Client: The target is 5,10-methylenetetrahydromethanopterin reductase: MSDTKRVSDRGDRVGIYLQDKRPLEENLELVQYAEQQGFDEVWQAESRLARDAITPMGAYAAVTDDIKIGAGVINNWTRNTALIAQTMSTLEELAGRDRILCGIGAWWEPLASKVGVDRRKPLRAMRETVEVTKRLLEMENVTYDGEFVNVEDIELDVVHGDTGPRSVPVYVGGTGFKMLELTGHFADGALLNYLVSPEYNQKALDALENGAERGGRSLEDIDRPQLVVCSMDHDADKALDNARELITQYLGQQPHIMKASGVSQDLIDEVGEAIGGWPADADDIEKGMDLIPDEVVHKLTASGTPEQCREKVREYAENGCQCPVLYPLGEDRELMIDEFADGYM

The starting design is a 94-residue minibinder: RRRRRRRRRIEELFEEVLELLDEASKRIRKLMNNNTDNQDVLEALDEFVFEVYDEIEDEREQFRNNGDGDNDEEIEEFLEDVIEILQLMLKKLQ

Modelled complex:
């Protein structure tokens, strides 16, 4: 048994979500600290062309012993499906069994077009990617003649350590309800997104369950970590202000999901006007930030004092989130880790 | 203002198309559960609806990321035609 105490030993799973806003060496130190404090998971973003997910995952694996390490998420367009499976197998060789989590998302425009990728039919492409990736990770020989994934007579060739099936569950990250239904049908888990409300979660769970039933499974067969914006500060007003930029961005970019979270159409329209429509750059997004009321910050994020953050995380956990994966927006990321080390329920 | 109103209309049309496709999917699944003689046809129709949904979602994303708007009128007309077709399909799926 591990000699490291886990928050999940108390029944509360918790993770940390890292992107590209801090130097990678600082994130390595933070992941070591999160592990020391008993955090269960770290999930690494692959945002824009700023920082890939795989390189940090390898580094995290090299400097930690027990924390699970997830791609949250890579896309299924810039990496061949066989390469995805090979990459995850290699990460497991380094980290050990039951530590690597493979999160895949459908990516976005216009970045795909700008790098010469013809991104089309993301639901079909994701289905094919998940099916082939899972079979390769089971060490199966795969021939698959799909619209997007075409492989012939291939299998992973693991030559060191355990040469059997890999212990890498495949998650799909997506916010749309049809993608969630697909996830319930074919994936091992769903990485639920941030900047959605507990109200949205009820609809997401329904979609996952519908998909699971199509696959002869139940909702309990689908692991459900969820990204949660966590803007923690002892000054609650500062904490709420820290979240407004990202909320404004998502109101512009994904108004249909914001509506599903219970944000009024009037606010969506007002923000859209203030930022000059979508797409919008950072300067344009800044113009809408003052329109975001505290109520909406609290609806979509775990922002405020430590107790306010724990209270909101409990609300997500009561609405289908099995592991809140905290995205730290506050200046003091160790404060957030410390305040969740004893759990939240 | 006029351009913004048109683009909001187009967003509403996309949403309506996707809602109609969702309803079609639900009705097809109901029919599959209640009708053993037509399984092959219903499965093919379910797959077709899934593929159309996938393509409409992709078109909406492309629309949202294209701020130029120089084909917005054509998009609007296309979506109105699709809605009419989907409404007829739903009537037949009752």
């Amino acid at each position: 048994m591990s000699d490291t105490k886990r928050v999940s030993d108390r029944g509360d799973r918790v993770g940390i979500y890292l992107q590209d806003k801090r130097p990678l060496e600082e994130n390595l130190e933070l992941v070591q600290y999160a592990e020391q404090q008993g955090f269960d998971e770290v999930w690494q973003a692959e945002s824009r062309l700023a920082r890939d997910a795989i390189t940090p995952m390898g580094a995290y694996a090299a400097v930690t012993d027990d924390i699970k390490i997830g791609a949250g998420v890579i896309n299924n367009w810039t990496r061949n499906t066989a390469l995805i499976a090979q990459t995850m197998s290699t990460l497991e060789e380094l980290a050990g069994r039951d530590r690597i989590l493979c999160g895949i998302g459908a990516w976005w425009e216009p970045l795909a077009s700008k790098v010469g990728v013809d991104r089309r039919k993301p639901l079909r492409a994701m289905r094919e990617t998940v099916e082939v990736t899972k079979r390769l990770l089971e060490m199966e020989n795969v021939t698959y003649d799909g619209e997007f994934v075409n492989v012939e007579d291939i299998e992973l060739d693991v030559v060191h350590g355990d040469t059997g099936p890999r212990s890498v569950p495949v998650y799909v990250g997506g916010t749309g309800f049809k993608m969630l239904e697909l996830t319930g049908h074919f994936a091992d888990g769903a990485l639920l997104n941030y900047l959605v409300s507990p109200e949205y979660n009820q609809k997401a769970l329904d979609a996952l369950e519908n998909g699971a039933e199509r696959g002869g499974r139940s909702l309990e067969d689908i692991d459900r970590p969820q990204l949660v914006v966590c803007s923690m500060d002892h000054d609650a007003d500062k904490a709420l202000d820290n979240a407004r930029e990202l909320i404004t961005q998502y109101l512009g970019q994904q108004p249909h999901i914001m509506k599903a979270s219970g944000v009024s159409q009037d606010l969506i329209d007002e923000v859209g006007e203030a930022i000059g429509g979508w797409p919008a750059d950072a300067d344009d997004i800044e113009k809408g930030m003052d329109l975001i009321p505290d109520e909406v910050v609290h609806k979509l994020t775990a922002s405020g004092t430590p107790e306010q953050c724990r209270e909101k995380v409990r609300e997500y956990a009561e609405n289908g989130c099995q592991c809140p994966v905290l995205y730290p927006l506050g200046e003091d990321r160790e404060l957030m880790i410390d305040e969740f080390a004893d759990g939240y329920m | 203002r006029r351009r913004r109103r048109r683009r909001r209309r187009i967003e509403e049309l996309f949403e309506e198309v996707l809602e109609l496709l969702d309803e079609a999917s639900k009705r097809i699944r109901k029919l599959m559960n209640n009708n053993t003689d037509n399984q092959d046809v219903l499965e093919a129709l379910d797959e077709f609806v899934f593929e159309v949904y996938d393509e409409i979602e992709d078109e909406r994303e492309q629309f949202r990321n294209n701020g130029d708007g120089d084909n917005d009128e054509e998009i609007e007309e296309f979506l109105e035609d699709v809605i009419e077709i989907l409404q007829l399909m739903l009537k037949k799926l009752q």

How does it sit?

Consultant: Mostly along its second helix. There, binder F50 and D54 lie against target L123, D54 hydrogen-bonds to the backbone of L123 and R124, and acidic side chains pair with target R119, K121, R124 and R214. The first helix adds salt bridges, including binder D22 to target K178. All structures and outcomes here are computed, with no experiment behind them.

Client: The first trial combines D46N, D54S and E55L. Is predicted binding up, down or flat?

Consultant: Far down. In the starting design, D46 pairs with target R214, D54 holds the backbone of L123 and R124, and E55 touches K121. The variant has no reliable pose. Stripping acids from opposite a basic surface is a plausible cause, but no single swap can be blamed.

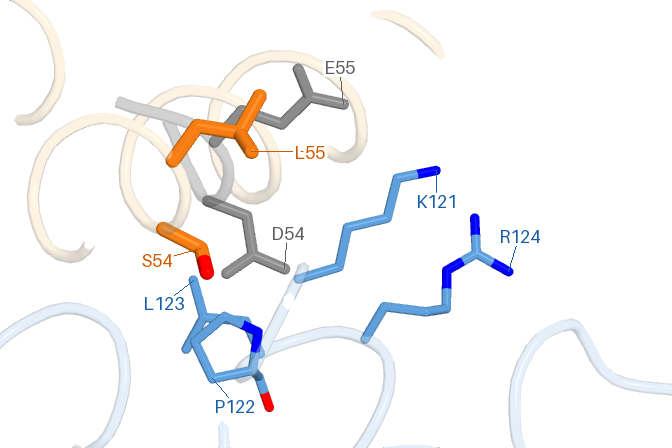
D54S and E55L by target K121 to R124, with old side chains gray, new ones orange and target residues blue. Dashes in these pictures mark polar contacts in a single prediction; a bond that most other predictions lack is treated as absent in the text.

Client: What consequence does E61I have in the predictions?

Consultant: Binding becomes weaker. E61, on the second helix, pairs with target R119 and hydrogen-bonds to the backbone of E109. Isoleucine can do neither, and the placement becomes uncertain. A branched, greasy side chain may suit this polar spot badly.

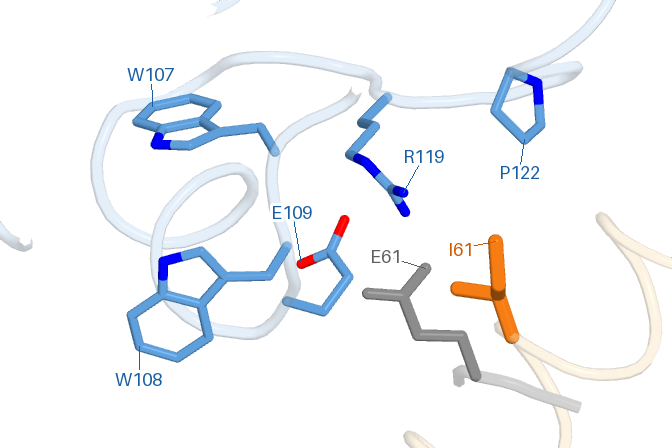
E61I near target E109 and R119.

Client: Is the F50L variant predicted to be a poorer binder than the current lead?

Consultant: No, an equivalent one. Phenylalanine rests on target L123, while leucine leans on K178 instead. A smaller hydrophobic residue apparently serves, but F50 stays.

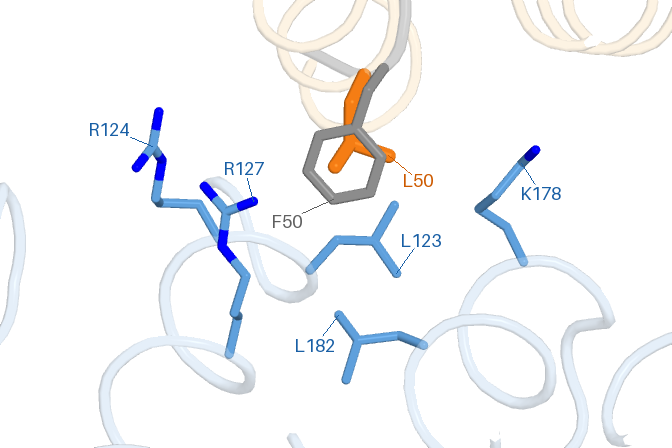
F50L beside target L123 and K178.

Client: Does G67A weaken or strengthen modelled binding?

Consultant: Neither; it's steady. G67, in a binder loop, only grazes target P279, and alanine makes no lasting contact.

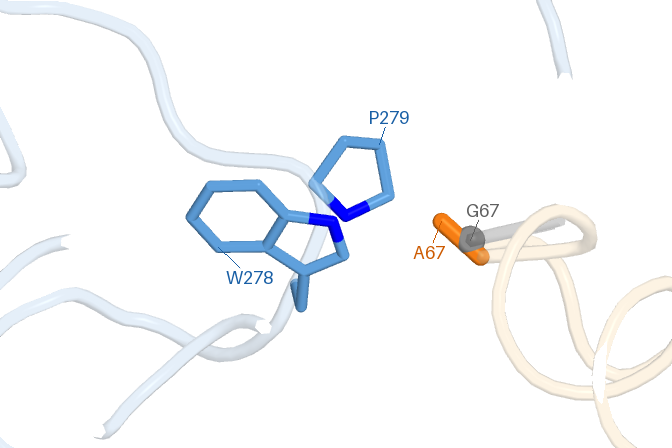
G67A near target W278 and P279.

Client: With G67R, is the binder expected to attach better?

Consultant: Yes, better. Where glycine hardly reaches, arginine hydrogen-bonds to the backbone of target I275, G276 and P279, lies against W278 and pairs with D284. Its length and hydrogen-bond donors seem to supply what alanine cannot. This becomes the current lead.

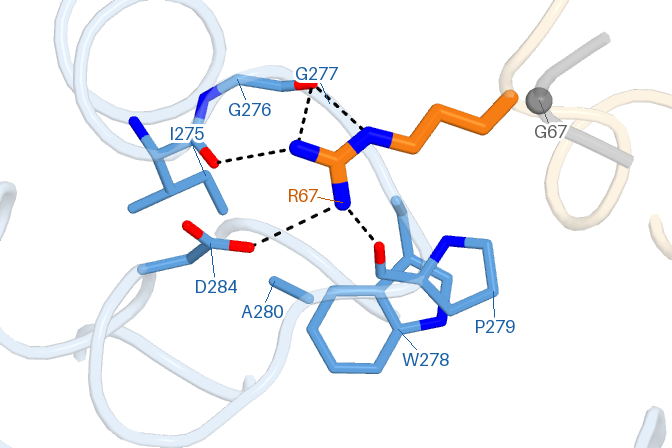
G67R with target I275 to A280 and D284.

Client: Up, down or flat for predicted binding after F50H?

Consultant: Sharply down. In the current lead, F50 nestles against target L123 and L182; with histidine, no dependable pose emerges. Since leucine is tolerated, this patch probably needs a nonpolar side chain more than a ring.

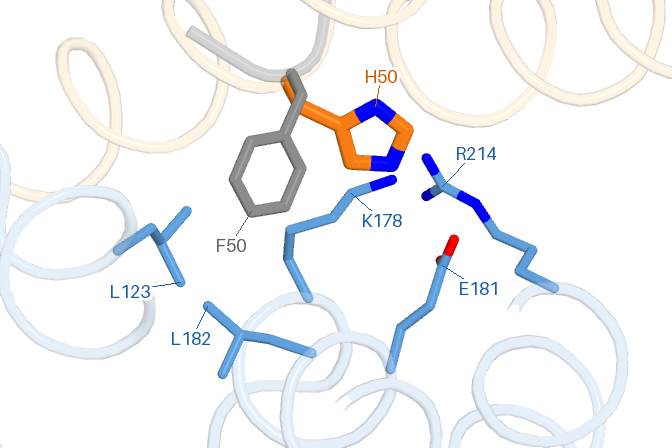
F50H, laid onto the earlier design's pose, near target L123 and L182.

Client: What do F50W, D54L and R67Y together do to computed binding?

Consultant: It becomes much weaker, and the binder finds no convincing position. Tryptophan may crowd target L123 and L182, leucine lacks D54's means of bonding to the target backbone, and tyrosine cannot keep R67's salt bridge to D284. Their shares cannot be separated.

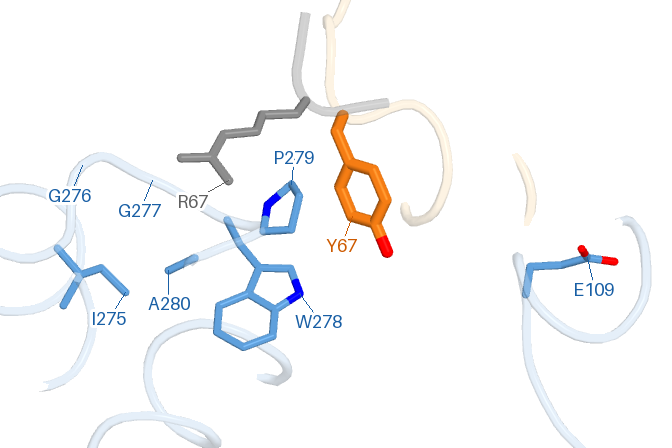
R67Y near target I275 to A280.

Client: Is the R29Y variant a poorer binder in the predictions?

Consultant: No, a far better one. R29, on the first helix, pairs with target E181 but presses against the like charge of R214. Tyrosine gives up that salt bridge and keeps the R214 contact, while binder S25 gains hydrogen bonds to R214. An uncharged ring is plausibly a better neighbour for arginine. Y29 joins R67 in the current lead.

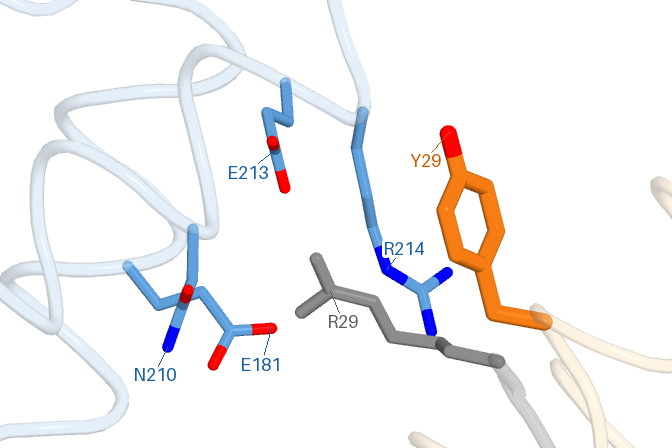
R29Y beside target E181 and R214.

Client: Do R4L, D54E and E61Y weaken or strengthen predicted binding?

Consultant: They weaken it greatly. Position 4 loses its salt bridge to target E273, and position 61 its bridge to R119, though the tyrosine still touches E109. E54 keeps aspartate's backbone bonds. The lost charge pairs may matter, but no swap is tested alone.

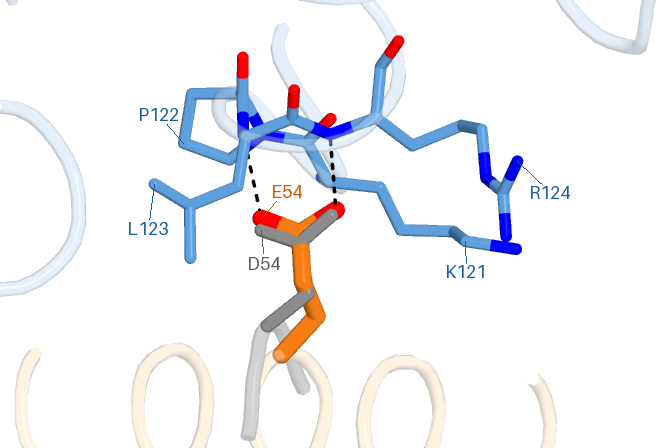
D54E against target K121 to R124.

Client: Should the binder attach better after K92A?

Consultant: No, the prediction is about as before. Position 92 is on the third helix, where neither lysine nor alanine engages the target.

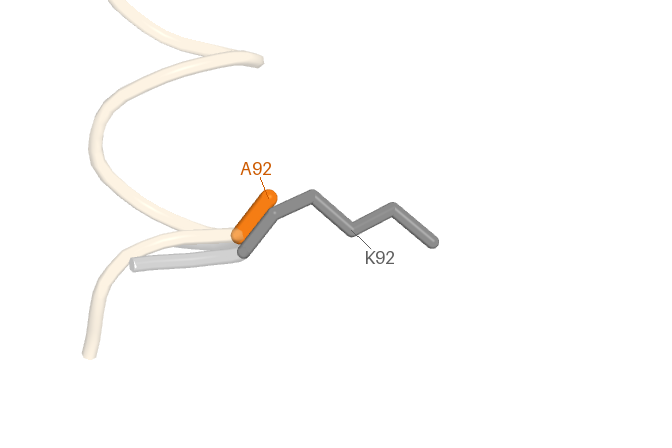
K92A, with no target residue close enough to draw.

Client: And modelled binding after Y53F: up, down or flat?

Consultant: Flat. Either ring, on the second helix, rests against target L123 and K178, so the hydroxyl appears dispensable. Y53 stays.

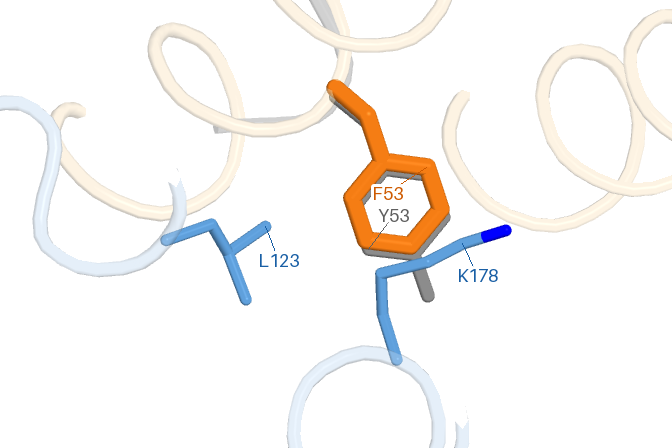
Y53F by target L123 and K178.

Client: What consequence is predicted for Y29L?

Consultant: Binding becomes much weaker. Leucine still touches target R214, but despite new hydrogen bonds elsewhere, binder D22 and R4 lose their salt bridges to K178 and E273. Leucine is uncharged too, so tyrosine likely offers more than relief from repulsion, perhaps a flat face for the arginine.

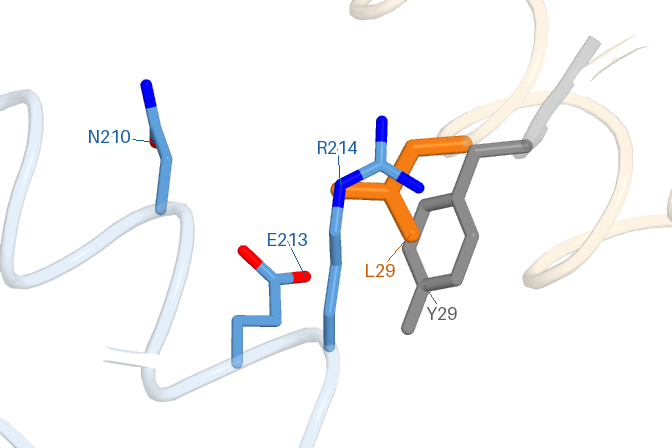
Y29L beside target E213 and R214.

Client: Is a variant with E51D, E61A and R67E expected to be a poorer binder?

Consultant: No, about equivalent. D51 keeps glutamate's salt bridges to target K121 and R124, while A61 and E67 lose hold of the target. Binder Y29 gains a bond to the E213 backbone and E55 a bridge to K121, which may compensate, though the contacts don't fully explain the result. Neither E61 nor R67 looks indispensable here. The current lead is unchanged.

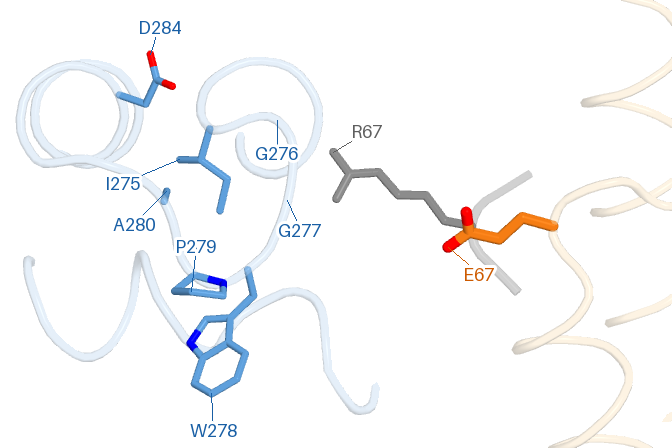
R67E near target W278 and D284.

Client: Do R8N, E51D and N65R weaken or strengthen computed binding?

Consultant: They strengthen it. N8 drops arginine's salt bridge to target D269. D51 keeps its pairing with K121 and R124 and is no longer close to the like charge of E147. At the end of the second helix, R65 forms a salt bridge to target E109, which asparagine only brushes. Better charge matching may be the reason, but the credit belongs to the set, and all three carry forward.

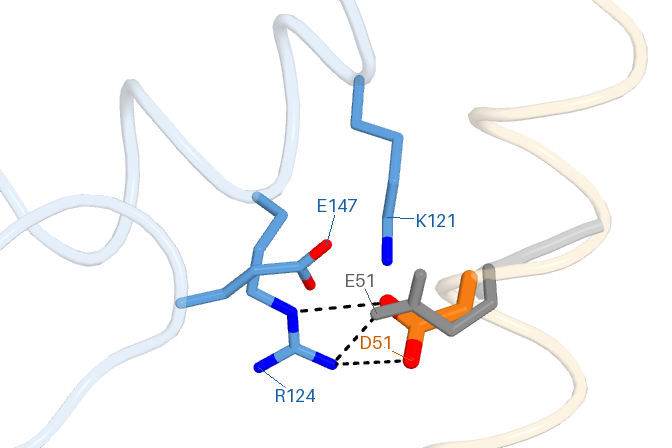
E51D among target K121, R124 and E147.

Client: On this current lead, is Y53F predicted to attach better?

Consultant: No, about as before. Phenylalanine again matches tyrosine's contacts with target L123 and K178, and the swap is not kept.

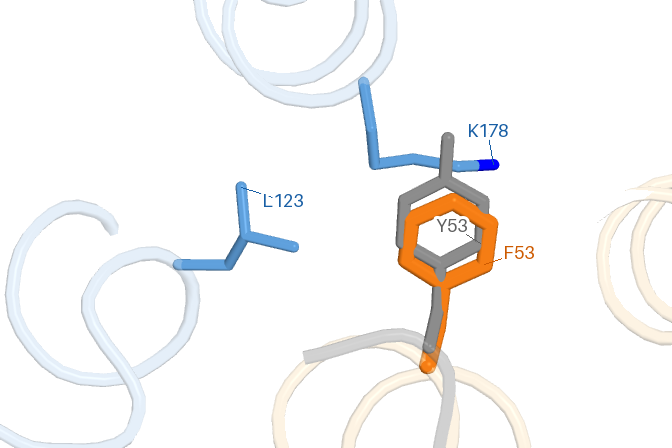
Y53F next to target L123 and K178.

Client: Which design is best overall?

Consultant: The one carrying R8N, R29Y, E51D, N65R and G67R. It is predicted to bind far better than the start, with a confidently modelled interface: RRRRRRRNRIEELFEEVLELLDEASKRIYKLMNNNTDNQDVLEALDEFVFDVYDEIEDEREQFRRNRDGDNDEEIEEFLEDVIEILQLMLKKLQ

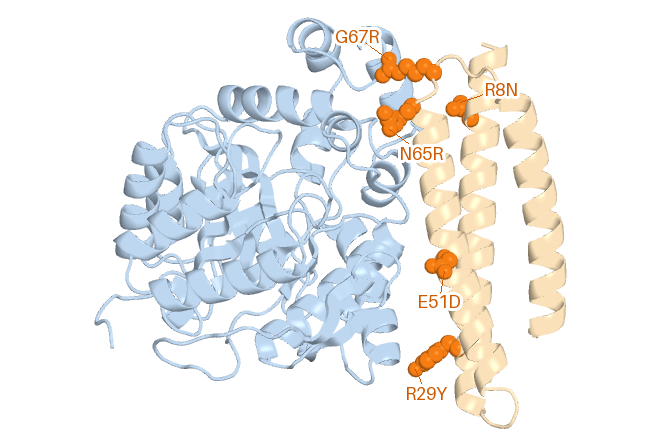
The whole final complex, target pale blue and binder pale orange, with side chains that differ from the start as orange spheres.

Client: So what does this target want from a binder?

Consultant: The predictions favor a hydrophobic centre ringed by acids. Binder position 50 takes phenylalanine or leucine near target L123, beside either tyrosine or phenylalanine at 53. Tyrosine at 29, against target R214, does much better than arginine or leucine.

Binder D22, D46, E47, D51 and E61 meet target K178, R214, R124, K121 and R119, while D54 holds the backbone of L123 and R124, though most of these acids are never tested singly. Arginine is favored at 67, by the target's W278 loop, with a benefit that depends on context, and less certainly at 65, opposite E109.

The predictions argue against histidine at 50, isoleucine at 61, a positive charge at 29, and removing the acids at 46, 54 and 55 together.